# Nanobody replacements against an aminoacyl-tRNA synthetase anticodon-binding domain

The target was an aminoacyl-tRNA synthetase class I anticodon-binding domain-containing protein from unclassified Chloroflexota.

Target sequence, possibly a single domain: MVAKGLDAKQSADVARKSYEILAALPELTHAAAEPPMRAYVESSGLSPNQVFGIVRVAVTGQKVSPPLFESMEIIGKEKVLRRLEKAAQMLEKM

Starting nanobody, numbered sequentially rather than by an antibody scheme: QVQLVESGGGLVQAGGSLRLSCAASGFTGGRKVTAWYRQAPGKEREWVAAIDNVFGIARYADSVKGRFTISRDNAKNTVYLQMNSLKPEDTAVYYCNVRDARFGRPVEDYWGQGTQVTVSA

Every structure and outcome here was computed, and none was measured in the laboratory.

## Mutant 1: V33L

Predicted binding to the target fell after V33L. In the binder's CDR1, valine had rested against target A24 and P26, and the longer leucine kept both while also reaching L25. These contacts did not explain the decline. The starting design remained the baseline, the best design so far.

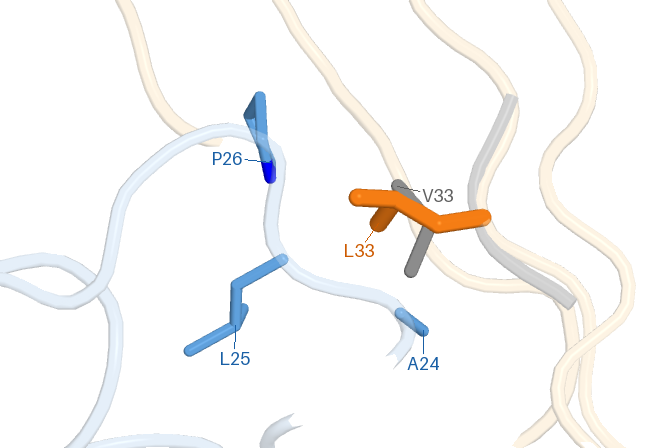
V33L beside target A24, L25 and P26, with the old side chain gray, the new one orange and target residues blue, as in all close-ups. Here and below, any dashes link polar atoms that lie close in one sampled model; the description keeps to bonds found in a majority of the models.

## Mutant 2: V54T and R99K

The prediction suggested that V54T with R99K left affinity higher. Binder position 54, in CDR2, made no steady contact either way. In CDR3, arginine had touched target A24 and hydrogen-bonded to the L25 backbone, but sat near the like charge of target K77. Lysine lay along A24, L25 and P26 without that close approach, while the binder's framework W47 left P26. Reduced repulsion may have helped, though neither replacement was tested alone. Both entered the baseline.

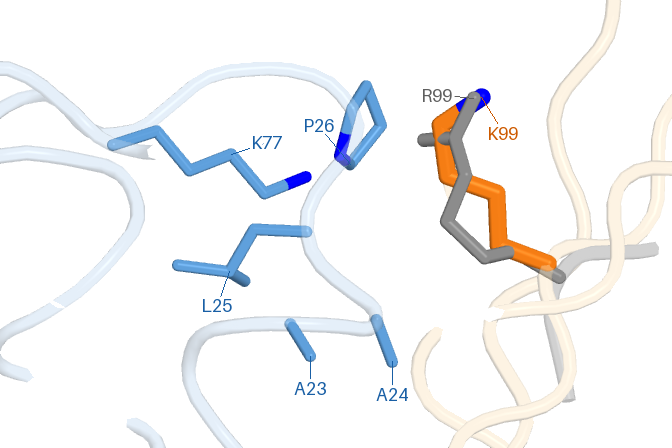
R99K with target A23 to P26 and K77.

## Mutant 3: A101R and F103N

For the mutant with A101R and F103N, modelled binding weakened greatly, and no reliable complex emerged. In the baseline's CDR3, the small A101 had fitted against target E20, A23 and A24. Binder F103 had lain among target R16, Y19, E20, E85 and A88, its backbone hydrogen-bonded to E20. Crowding by arginine, loss of the ring, or both could have been responsible. Neither replacement was kept.

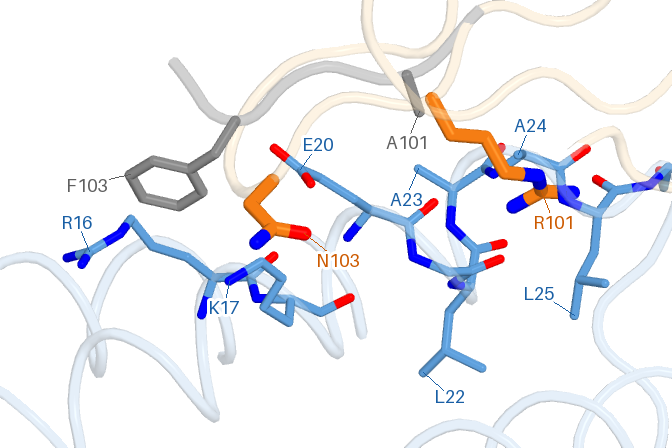
A101R and F103N laid onto the earlier design's pose, near target R16, K17 and E20 to P26.

## Mutant 4: F55Y and I57S

The mutant with F55Y and I57S was expected to bind less tightly than the baseline. In CDR2, tyrosine kept phenylalanine's contacts with target A39 and Y40 but exchanged P36 for I21. Isoleucine had covered target P35 and P36, whereas serine reached only P35. Binder V33 also lost target P26. Poorer coverage of the nonpolar proline rings was a plausible cause, and the pair was dropped.

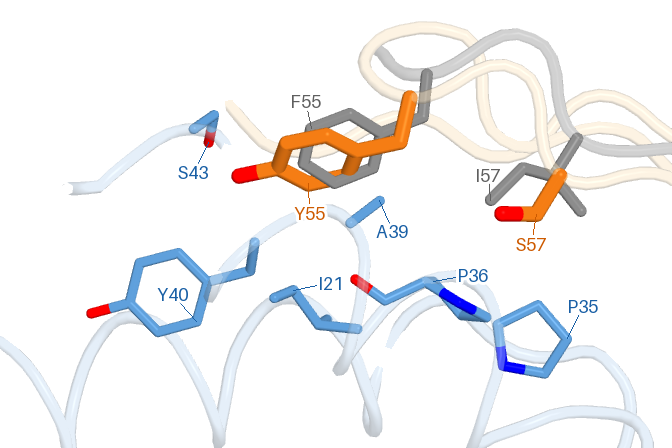
F55Y and I57S with target I21, P35, P36, A39, Y40 and S43.

## Mutant 5: F55D and I57D

With F55D and I57D in the binder, predicted affinity fell steeply, and the nanobody could not be placed with confidence. The original side chains had covered target P35, P36, A39 and Y40. Aspartate is short and costly to strip of water, and this largely nonpolar patch probably offered little in return. The baseline stood.

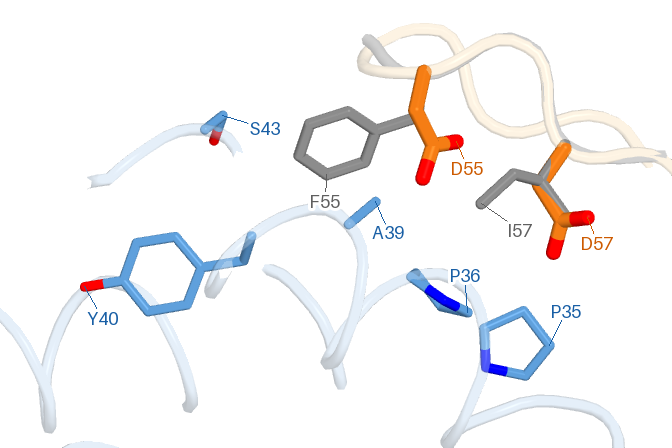
F55D and I57D laid onto the earlier design's pose, near target P35, P36, A39, Y40 and S43.

## Mutant 6: I57V

Computed binding was reduced after I57V. Valine, one carbon smaller than isoleucine, still touched target P35 and P36, and binder F55 gained target I21. Nothing in those contacts accounted for the setback, and the replacement was not adopted here.

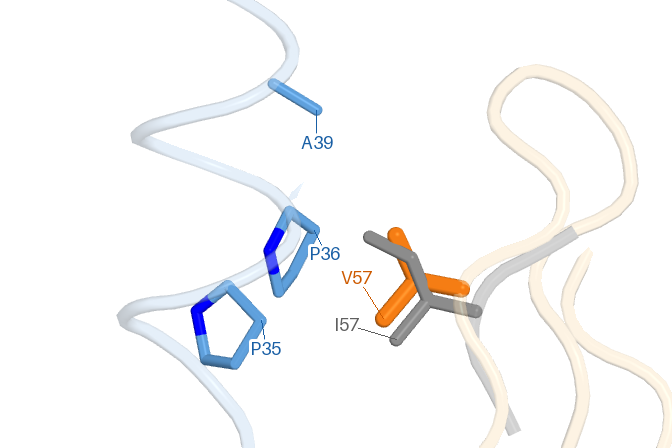
I57V beside target P35, P36 and A39.

## Mutant 7: R31Y

R31Y appeared to raise predicted affinity. In CDR1, arginine had lain against target E20 and I21, while tyrosine settled against I21 and A24. Binder W47 regained target P26, and binder V107 lost target A23. A broad ring probably suited this nonpolar stretch of helix better than a flexible, charged chain. As the only replacement, R31Y could take the credit, and it joined T54 and K99 in the baseline.

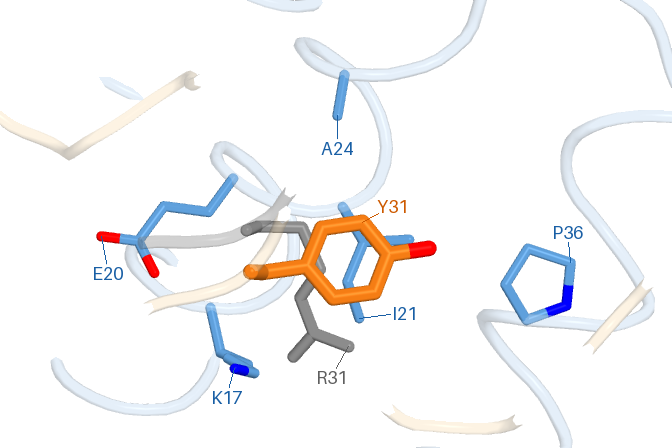
R31Y with target K17, E20, I21, A24 and P36.

## Mutant 8: Y31S and A50G

With Y31S and A50G, the modelled strength of binding shrank. Serine hydrogen-bonded to target K17 and touched E20, but gave up I21 and A24. In CDR2, glycine lost alanine's faint contact with target P26. Binder V107 regained target A23, and binder K99 lost L25. The hydrogen bond apparently did not repay the lost nonpolar contact, although glycine's flexibility may also have mattered. Both were discarded.

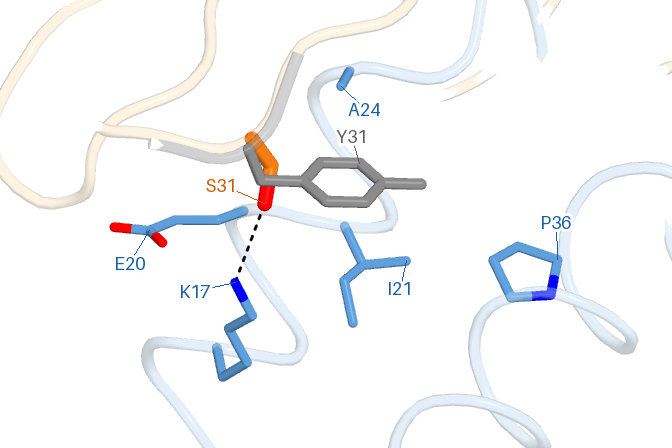
Y31S with target K17, E20, I21, A24 and P36.

## Mutant 9: Y31F and V33I

The mutant with Y31F and V33I was expected to bind about as well as the baseline. Phenylalanine kept target I21 and A24 and added E20, while isoleucine added target L25 to A24 and P26. Again binder V107 gained target A23 and binder K99 lost L25. Unless the replacements offset each other, the ring mattered more than tyrosine's hydroxyl. The baseline was unchanged.

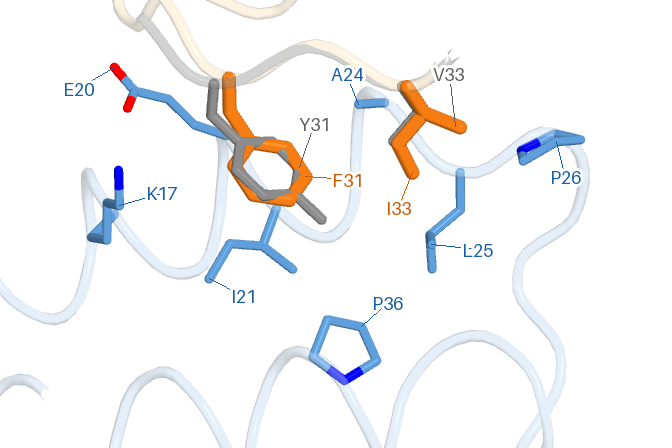
Y31F and V33I with target K17, E20, I21, A24 to P26 and P36.

## Mutant 10: V33L and I57V

When the binder carried V33L and I57V, its predicted affinity rose. Leucine touched target A24 and L25 instead of A24 and P26, and valine kept P35 and P36. Binder Y31 gained target E20, while binder F55 left P36 and gained I21 and S43. Binder W47 and K99 lost target P26 and L25, respectively.

Each replacement had been unfavorable alone, in baselines lacking Y31. Their effects thus seemed to depend on each other or on the surrounding residues, perhaps through a small shift in how the loops sat. Both were carried forward.

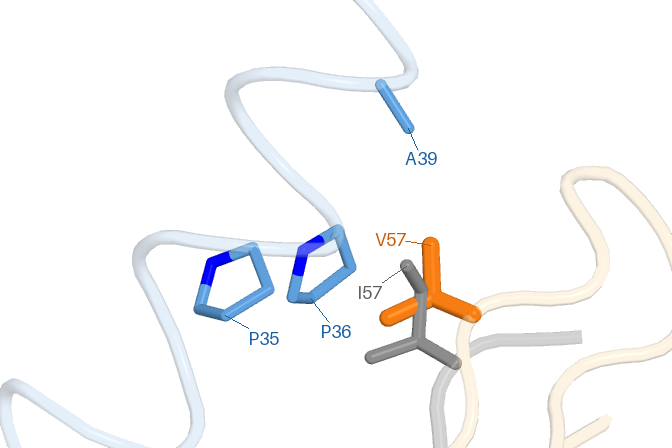
I57V beside target P35, P36 and A39.

## Mutant 11: R59S and G104R

Predicted binding dropped sharply after R59S and G104R. In CDR2, serine lost arginine's contact with target A32. In CDR3, glycine had only grazed target Y19 and E85, whereas arginine met E85 and Q89 and formed a salt bridge with E92. Binder L33 lost target L25. Exposed salt bridges often contribute little, and replacing glycine can strain a loop, but the cause was not isolated. The baseline stayed.

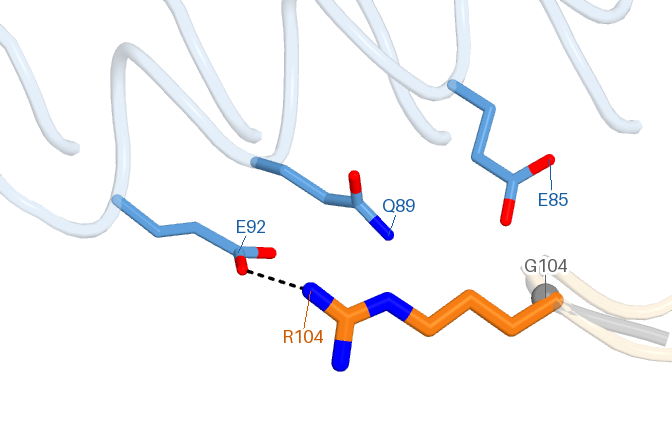
G104R with target E85, Q89 and E92.

## Mutant 12: F55I

F55I left the computed affinity far lower. Phenylalanine had spanned target I21, A39, Y40 and S43, but isoleucine reached only A39 and Y40. Since both are hydrophobic, this single replacement suggested that the site needed the reach and flat shape of a ring. F55 was retained.

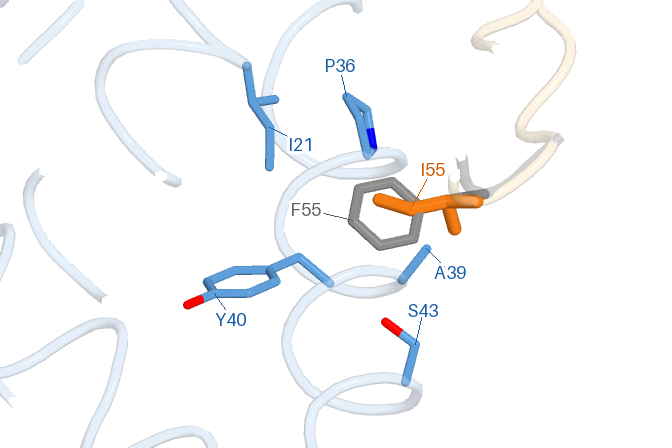
F55I with target I21, P36, A39, Y40 and S43.

## Mutant 13: R59M and A101N

For the mutant with R59M and A101N, predicted binding diminished greatly, leaving no trustworthy arrangement of the complex. Binder R59 had touched target A32, and binder A101 had sat against target E20, A23 and A24. As in mutant 3, a larger, polar residue at 101 accompanied the collapse, hinting at a tight space, though each time another replacement was present. Neither was kept.

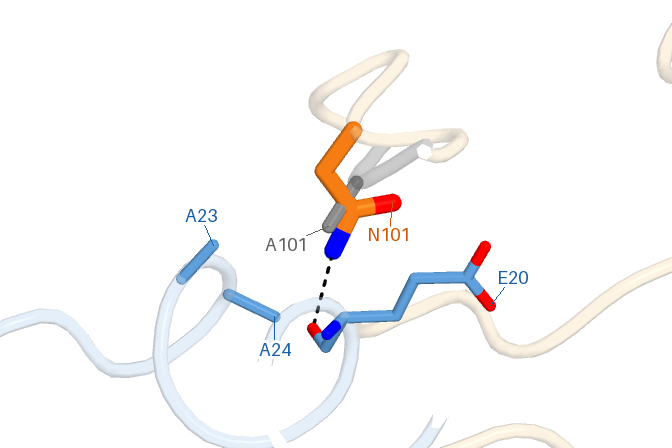
A101N near target E20, A23 and A24.

## Mutant 14: Y31R and V57I

The mutant with Y31R and V57I, both returns to starting residues, was expected to bind much less tightly than the baseline. Arginine kept target E20 and I21 but lost A24, and isoleucine touched P35 and P36 as valine had. Binder L33 moved from target L25 to P26, and binder F55 lost S43. Given mutant 7, losing the ring probably contributed. The pair was rejected.

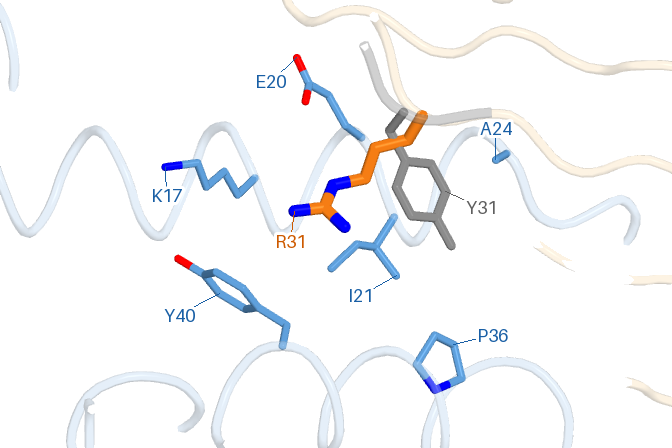
Y31R with target K17, E20, I21, A24, P36 and Y40.

## Mutant 15: Y31R and R102K

With Y31R and R102K, modelled affinity fell a long way. Binder R31 formed a salt bridge with target E20, but lost A24 and approached the positive K17. In CDR3, R102 had brushed target Y19 and E20, and lysine brushed only E20. Binder L33 and F55 changed contacts as in mutant 14. The repeated decline pointed toward the shared Y31R, and the baseline held.

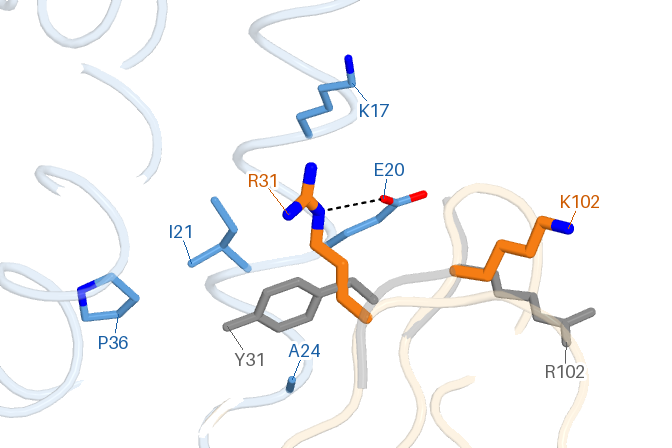
Y31R and R102K with target K17, E20, I21, A24 and P36 drawn.

## Mutant 16: V57T and R59S

Binding was predicted to weaken after V57T and R59S. Threonine, shaped like valine, kept target P35 and P36 but brought a hydroxyl to a nonpolar surface. Serine again lost target A32. Either could have been costly, and the milder decline than in mutant 11 hinted that G104R had done harm there. Neither replacement was adopted.

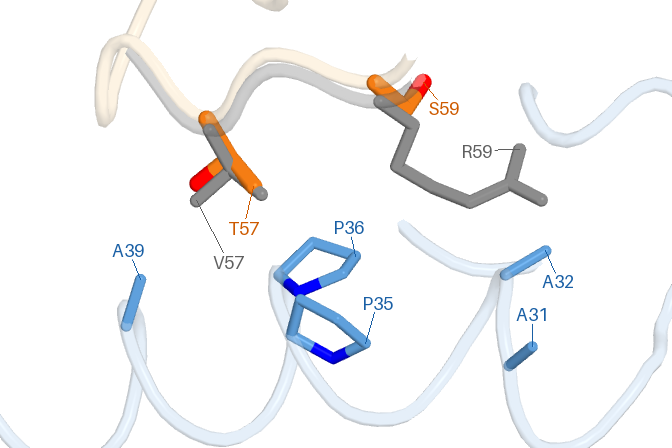
V57T and R59S with target A31, A32, P35, P36 and A39.

## Mutant 17: K99T and D100V

K99T with D100V seemed to leave predicted affinity about where it was. Threonine kept target A24 but lost P26, and the neighboring CDR3 position 100 made no steady contact either way. A positive charge at binder position 99 therefore appeared dispensable, at least alongside V100. The baseline was kept.

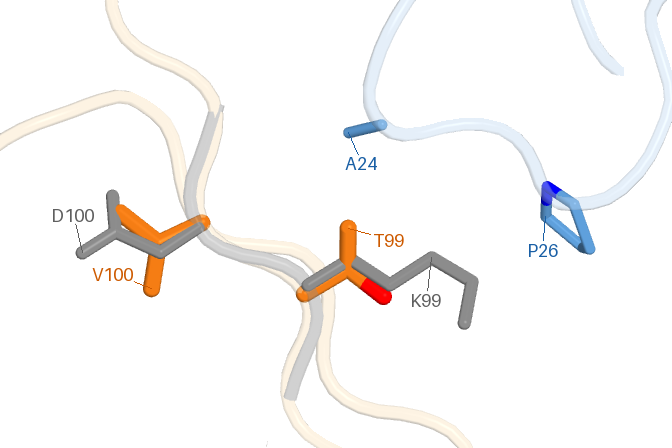
K99T and D100V with target A24 and P26 drawn.

## The final design and what the target favored

The best design overall was mutant 10, carrying R31Y, V33L, V54T, I57V and R99K. Its modelled interface was confident, and it was predicted to bind far better than the starting nanobody.

Final sequence: QVQLVESGGGLVQAGGSLRLSCAASGFTGGYKLTAWYRQAPGKEREWVAAIDNTFGVARYADSVKGRFTISRDNAKNTVYLQMNSLKPEDTAVYYCNVKDARFGRPVEDYWGQGTQVTVSA

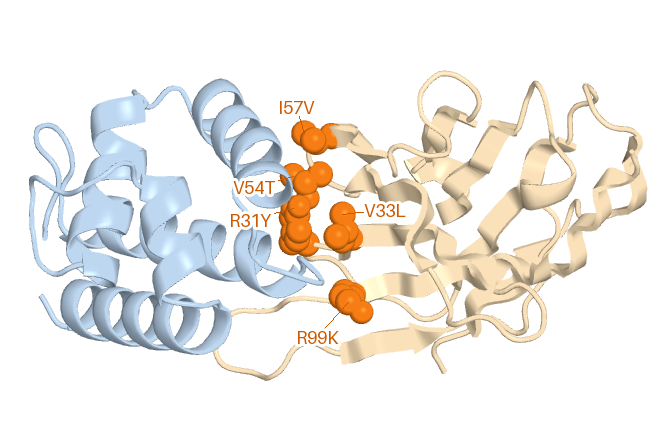
The whole final complex, with the target pale blue, the binder pale orange and side chains that differ from the start as orange spheres.

The predictions favored nonpolar coverage of the target's helices, led by aromatic rings at binder position 31, against target E20, I21 and A24, and at binder position 55, against target I21, A39, Y40 and S43. Aliphatic residues suited binder position 33, beside target A24 and L25, and position 57, over target P35 and P36, with the best size depending on context.

In CDR3, they favored keeping the small A101 against the target helix and F103 among target R16, Y19, E20, E85 and A88, although these were changed only in pairs. The same caution applied to keeping binder R59 and G104. Lysine or threonine served at binder position 99, near target A24.

The changes to avoid were arginine or serine at binder position 31, loss of the ring at 55, polar or acidic residues over the target's P35 and P36, and probably bulk at binder position 101. No mutant that gained a salt bridge or hydrogen bond while giving up nonpolar contact was predicted to bind better.